# Mutating a minibinder against a DUF3077 family protein

The target was a DUF3077 family protein from Pseudomonadaceae.

Target sequence: MSISRIKTTNGYRFHGTGQADKKQNLFTVTPNLPATDVLQSVSDLLSTLEDPIYTAAMGECAHEGNYAWLVHHSLMSAKAALDAAIDGLMEAERLECESAQVEGKV

Starting binder: SDSYVRNISLSISRDADGRRSLNLFVEVDASPAVAAGVGRLAARRLKARGDEEGRDVRVYVDVLVDGRLRRFAA

Co-folded model of the target and the binder:
Amino acid sequence: MSISRIKTTNGYRFHGTGQADKKQNLFTVTPNLPATDVLQSVSDLLSTLEDPIYTAAMGECAHEGNYAWLVHHSLMSAKAALDAAIDGLMEAERLECESAQVEGKV
Amino acid sequence: SDSYVRNISLSISRDADGRRSLNLFVEVDASPAVAAGVGRLAARRLKARGDEEGRDVRVYVDVLVDGRLRRFAA
């Protein structure tokens, strides 16, 4: 299977909303996106965090309030997208393994 | 399962020679082949993005799978 055909899967939600025990999420990763495009976007999103994390680590600004929440949201978005892409890769690997076994039984 | 990425963290540090390094750590519940592919791809793409932005930053991606840590660099 061509890597360009590997797609994100359904159900990777993020950004909790309402009461914590309800496990409701405001956003979800769109399924059926090319996993390679999603991984590129994950890389882009993580790359935007370089400067804010650097300045906080060096003590040049406080990592507080709305700033800290923006960084947290960005990281959780990247995690959800990465999850959806990895699930697609794992499914493609599983299907390739099953196809090889069926071919071998002939 | 509903989550393959068990932990993710991103940090910046300075190497001994004073250059910045971008350090991504990912703990993954996935096959070694998929985990290695993710690590290699992430390192390459993070470095390429940094280069496009004119950043002089090393990239390290540490992938933990089955208690074993592997580092990918670009």

Every structure and binding effect described here was predicted by computer rather than measured.

## 1. V5K

Binder Val5, in the N-terminal loop, rested against target Lys79, Leu82 and Asp83, with backbone hydrogen bonds to Lys79 and Asp83. Lysine here was computed to be unfavorable. The variant could not be placed reliably on the target, perhaps because a long, charged side chain fitted poorly beside Leu82 and the like-charged Lys79.

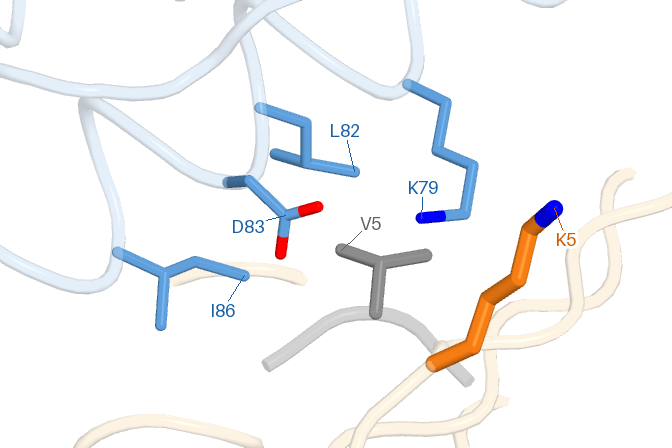
V5K overlaid on the earlier design's pose, with the old side chain gray, the new one orange, and target Lys79, Leu82, Asp83 and Ile86 blue. Here and below, any dashes link polar atoms that lie close in one sampled model; only those that persist from model to model count as bonds in the text.

## 2. S3Y and S11F

Binder loop residue Ser3 hydrogen-bonded to target Lys79 and Asp83, while Ser11, on the first strand, only grazed target Ile53. Making both aromatic was computed to be unfavorable relative to the start. No dependable complex emerged. Losing the Ser3 hydrogen bonds may have mattered, but neither mutation was tried alone.

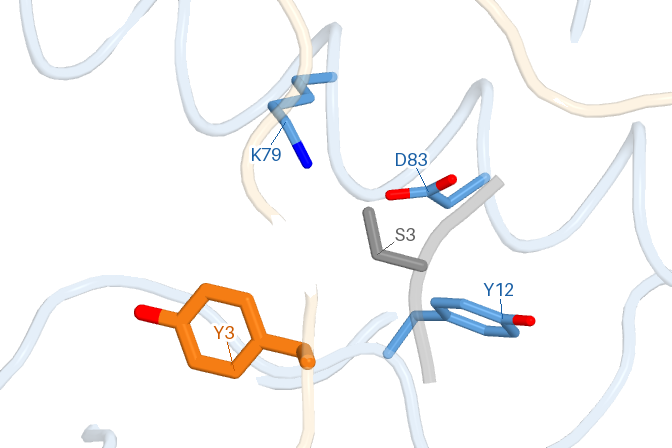
S3Y overlaid on the earlier pose, near target Tyr12, Lys79 and Asp83.

## 3. V38M

Val38, in the binder's first helix, lay against target Ile86. Methionine was computed to be unfavorable, so the starting design stayed ahead. The binding geometry became uncertain, and the longer, more flexible chain may have been hard to fit between closely packed helices.

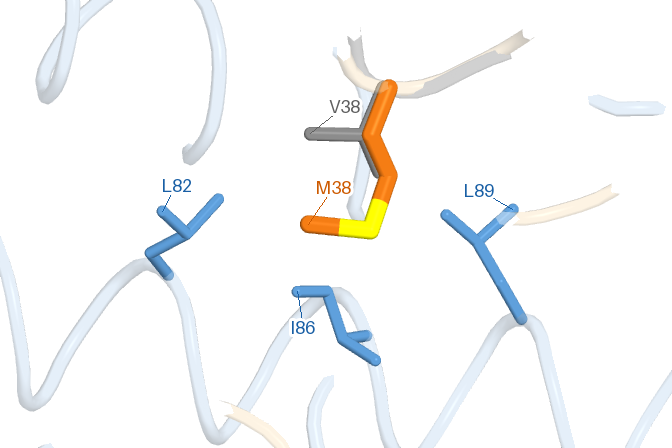
V38M overlaid on the earlier pose, beside target Leu82, Ile86 and Leu89.

## 4. V5F

This variant put an aromatic ring where binder Val5 met target Lys79, Leu82 and Asp83. It was computed to be unfavorable and gave no trustworthy placement. Hydrophobicity alone seemed insufficient, possibly because the ring crowded the loop away from its backbone hydrogen bonds.

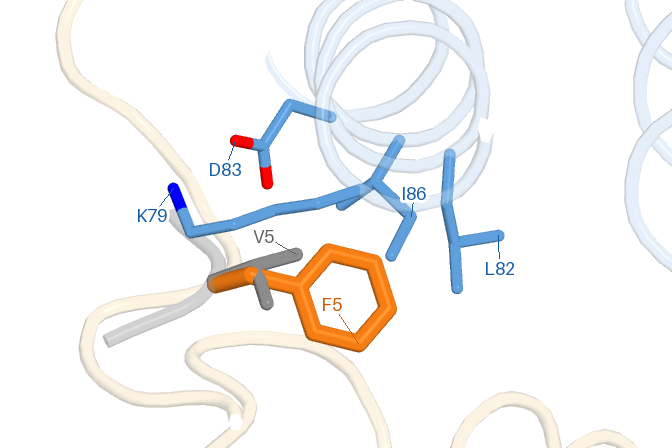
V5F with target Lys79, Leu82, Asp83 and Ile86.

## 5. V26L

On the binder's second strand, Val26 made only marginal contact with target Leu82. Leucine was computed to be favorable, and this became the best design so far. Leu26 still only brushed Leu82, and binder Ile8 lost its contact with target Lys79, so the contacts did not explain the gain. Better packing within the binder was one possibility.

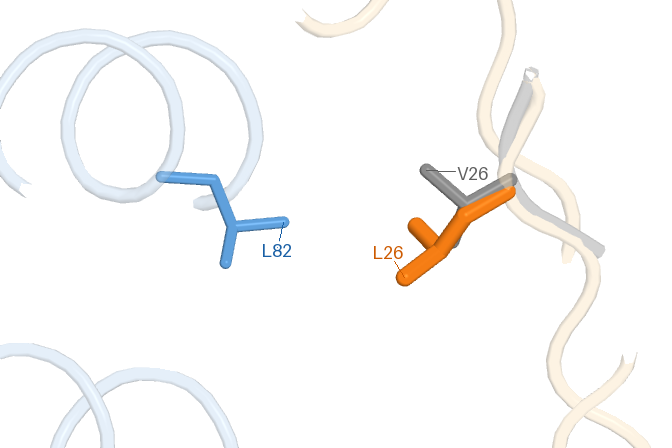
V26L near target Leu82.

## 6. I12V

In the V26L design, Ile12 on the first strand leaned on target Glu50 and Tyr54. Trimming it to valine was computed to be favorable, and the mutation was carried forward. Val12 sat against target Ile53 and Tyr54. Elsewhere, binder Tyr4 gained packing against target Asp83, while binder Arg20 lost its salt bridge to target Asp51. The smaller branched side chain may have settled more comfortably onto the hydrophobic part of this helix.

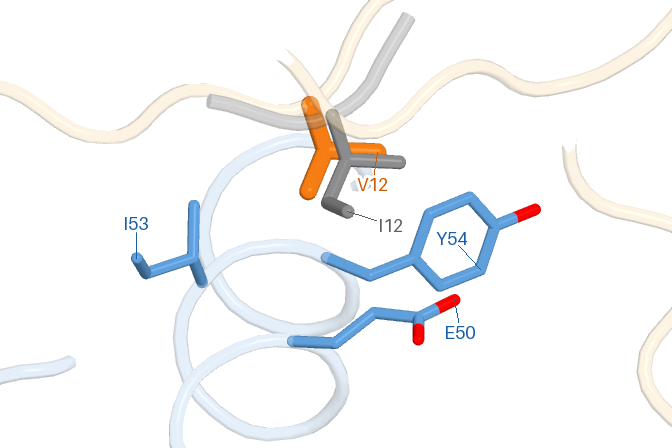
I12V with target Glu50, Ile53 and Tyr54.

## 7. D2G

Asp2, in the binder's N-terminal loop, made a backbone hydrogen bond to target Tyr12. Removing its side chain was computed to be unfavorable, and aspartate stayed. Gly2 kept that bond, and binder Arg20 regained its salt bridge to target Asp51. Nothing in these contacts accounted for the decline, although glycine may have made the loop too flexible.

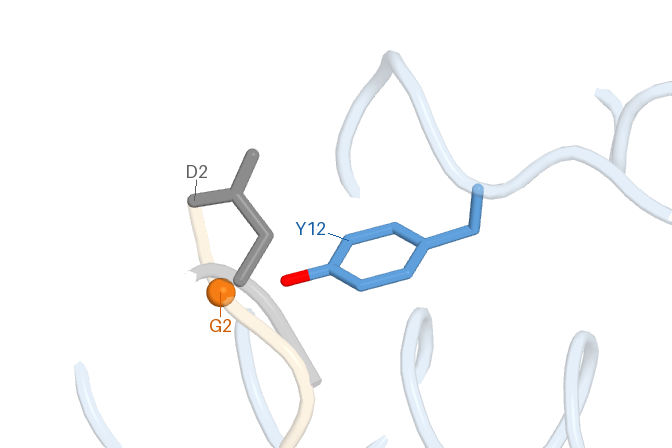
D2G beside target Tyr12.

## 8. V12L

Leucine replaced binder Val12, which touched target Ile53 and Tyr54. The variant was computed to be strongly unfavorable against the best design so far. Leu12 contacted Glu50 and Tyr54 but no longer Ile53. Packing was also lost between binder Tyr4 and target Asp83, and between binder Leu22 and target Glu50. Leucine branches farther from the backbone than valine or isoleucine, and that shape may have shifted how the binder sat.

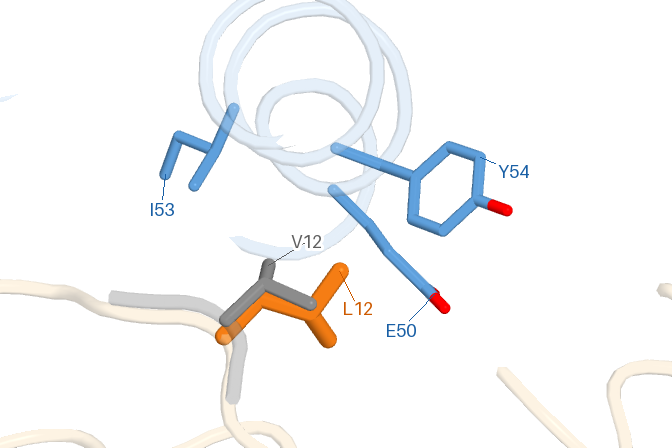
V12L with target Glu50, Ile53 and Tyr54.

## 9. L10P and L46R

Leu10, on the binder's first strand, packed against target Leu49 and Ile53. The binder's Leu46, in its first helix, met the target's own Leu46 and Ser47. Together the mutations were computed to be strongly unfavorable, leaving no credible docked arrangement. Proline could have disrupted the strand's hydrogen bonding, and arginine could have pushed a charge into hydrophobic packing, but their effects could not be separated.

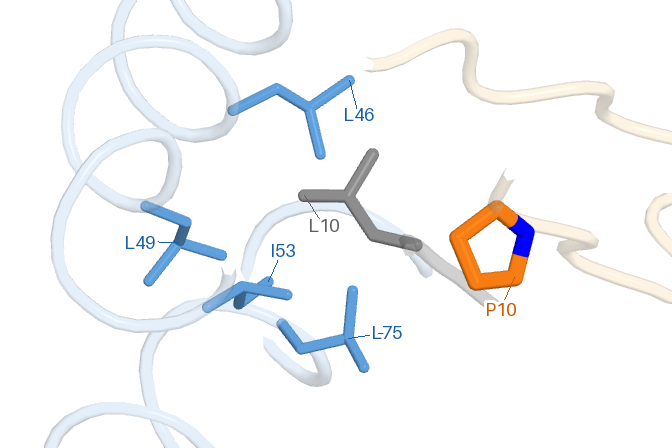
L10P with target Leu46, Leu49, Ile53 and Leu75.

## 10. I8T

Binder Ile8, also on the first strand, rested on target Leu75. Threonine was computed to be highly unfavorable, and the binder's position became uncertain. Threonine keeps the branching that suits a strand but is smaller and polar, so the likely cost was lost hydrophobic contact.

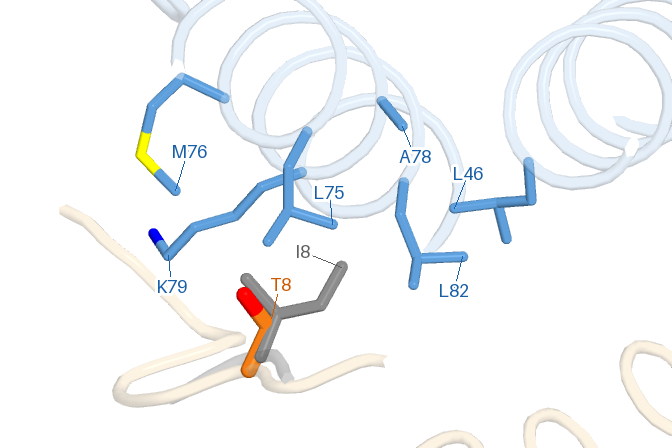
I8T among target residues including Leu75, Ala78 and Lys79.

## 11. G37V

Gly37, in the binder's first helix, had no consistent contact with the target. Valine was computed to be favorable and joined V26L and I12V in the best design so far. Val37 reached target Ile3, and binder Arg20 recovered its salt bridge to target Asp51, although binder Leu41 lost touch with target Leu39. Adding hydrophobic contact where there had been no side chain plausibly helped.

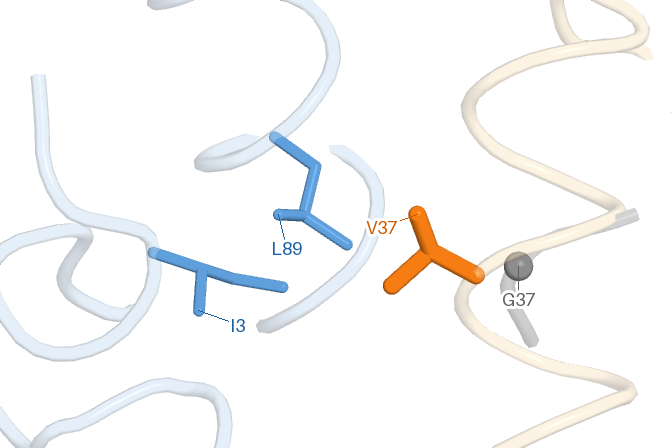
G37V near target Ile3 and Leu89.

## 12. D2P

Proline replaced binder Asp2, whose backbone bonded to target Tyr12. The mutation was computed to be roughly neutral and was not kept. Pro2 preserved the bond, and binder Ser1 added a hydrogen bond to the backbone of target Asn10. Together with the glycine result, this suggested that the aspartate side chain was dispensable as long as the loop did not become more flexible.

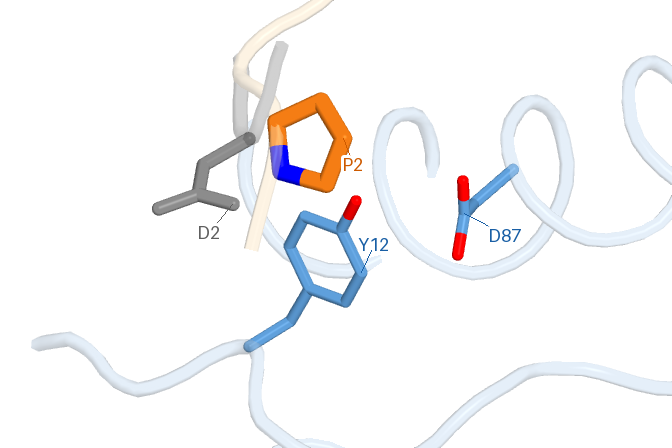
D2P with target Tyr12 and Asp87.

## 13. V12R

In the best design so far, Val12 contacted target Glu50, Ile53 and Tyr54. Arginine was computed to be strongly unfavorable, and no reliable binding mode was found. Despite the opposite charge on nearby Glu50, arginine was probably too large for a spot where even isoleucine and leucine trailed valine.

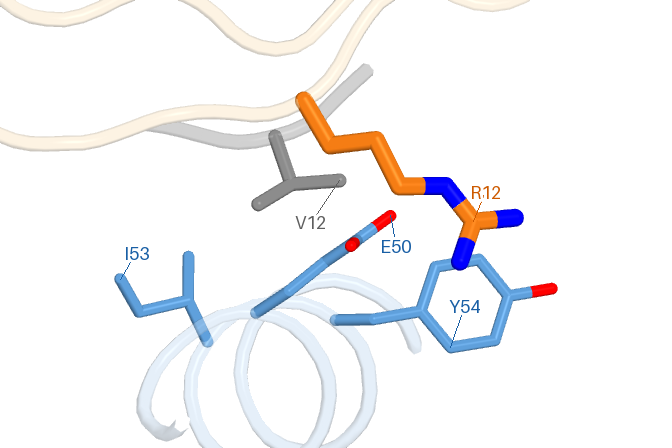
V12R with target Glu50, Ile53 and Tyr54.

## 14. I8V

This mutation shortened binder Ile8, the partner of target Leu75, while keeping it nonpolar. It was computed to be unfavorable, so isoleucine remained. Val8 touched target Lys79 instead of Leu75. The position seemed to need isoleucine's reach, and the heavier penalty for threonine suggested that polarity added a further cost.

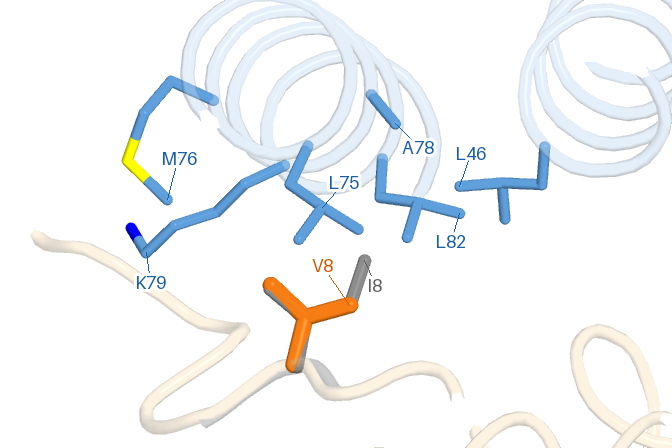
I8V among target residues including Leu75, Ala78 and Lys79.

## 15. V5Y and S31H

Binder Val5 sat against target Lys79, Leu82 and Asp83. Ser31, in the loop before the binder's first helix, touched target Met90 and hydrogen-bonded to target Glu93. The pair was computed to be highly unfavorable, with no well-defined complex. Tyrosine may have crowded the site as phenylalanine seemed to, though histidine could also have contributed by breaking the bond to Glu93.

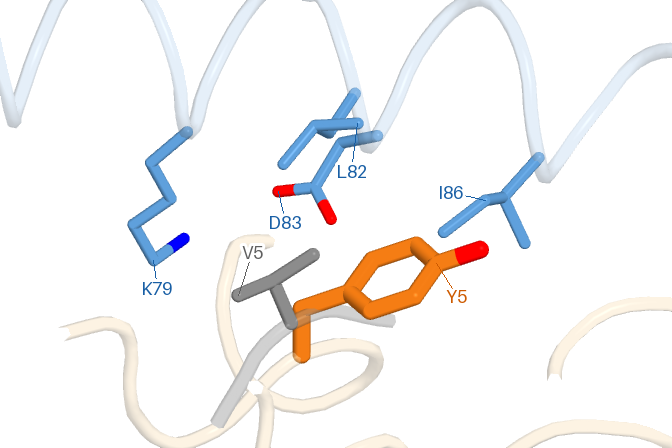
V5Y overlaid on the earlier pose, with target Lys79, Leu82, Asp83 and Ile86.

## 16. V5R

Here binder Val5 alone was changed, where its backbone bonded to target Lys79 and Asp83 and its side chain met Leu82. Arginine was computed to be strongly unfavorable, and its contacts could not be assigned with confidence. Like lysine, phenylalanine and tyrosine, it is much larger than valine, which pointed to limited space as the shared problem.

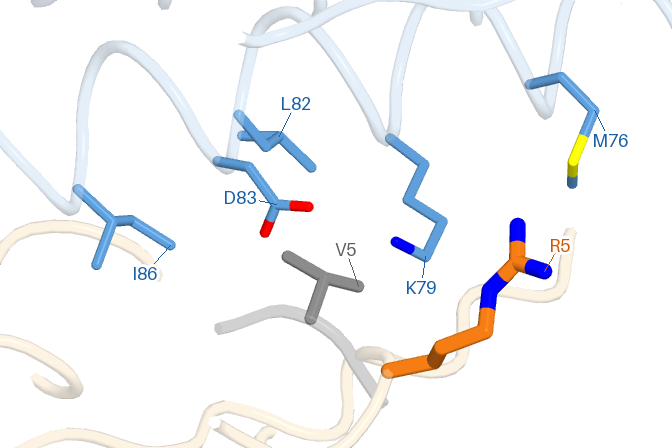
V5R overlaid on the earlier pose, near target residues including Lys79, Leu82 and Asp83.

## 17. D2R and A42L

Binder Asp2 held its backbone hydrogen bond to target Tyr12, while Ala42, in the binder's first helix, scarcely reached target Ser43. The combination was computed to be favorable, and both mutations were kept.

Arg2 retained the backbone bond, and Leu42 packed against target Leu39 and Leu82. Binder Ser1 and Leu41 gained contact with target Gly11 and Leu39, respectively, while binder Leu22, Val37 and Arg45 lost their respective contacts with target Glu50, Ile3 and Ser43. Leucine may have filled a gap between target helices, and arginine may have suited the target's overall negative charge. Neither was tried alone, so the credit belonged to the pair.

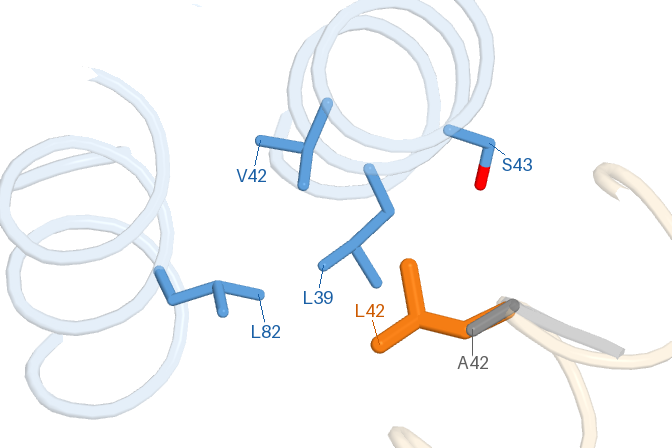
A42L with target Leu39, Val42, Ser43 and Leu82.

## The final design and what the predictions favored

The best design overall was variant 17, carrying D2R, I12V, V26L, G37V and A42L. It was computed to be far more favorable than the start, and its interface was predicted with confidence.

Final binder: SRSYVRNISLSVSRDADGRRSLNLFLEVDASPAVAAVVGRLLARRLKARGDEEGRDVRVYVDVLVDGRLRRFAA

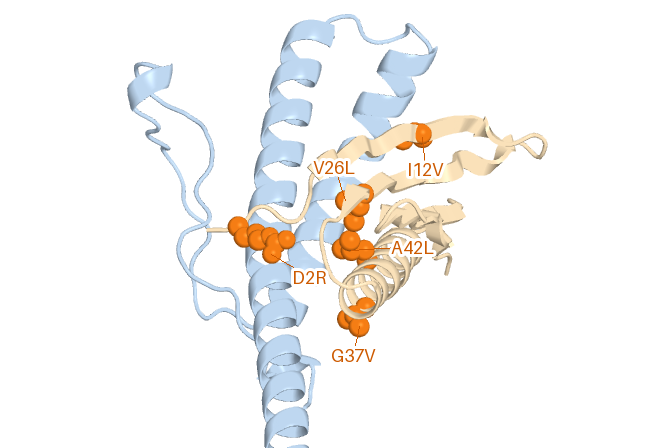
The final complex, with the target pale blue, the binder pale orange and the side chains that differ from the start shown as orange spheres.

The predictions favored closely fitted hydrophobic side chains along the target's helices. On the binder, that meant compact valines at position 5 (against target Lys79, Leu82 and Asp83), position 12 (against target Ile53 and Tyr54) and position 38 (against target Ile86). Position 8 did best with isoleucine, which reached target Leu75, and binder Leu10 covered target Leu46, Leu49 and Ile53. Added bulk was favored at some positions that had made little or no contact: Leu26, Val37 and, in combination with Arg2, Leu42.

Polar contacts surrounded this modelled core. The backbones of binder Arg2, Tyr4 and Val5 held the N-terminal loop to target Tyr12, Lys79 and Asp83, and binder Ser3 and Ser31 bonded to target Lys79 and Glu93, respectively. Binder Arg20, Arg49 and Arg55 paired with the acidic stretch of target Asp44, Glu50 and Asp51, although no variant tested those arginines.

The predictions disfavored large or charged side chains at binder positions 5 and 12, a shorter or polar one at 8, methionine at 38 and glycine at 2. They also disfavored the pairs S3Y with S11F, L10P with L46R, and V5Y with S31H, without showing how the cost was divided within each.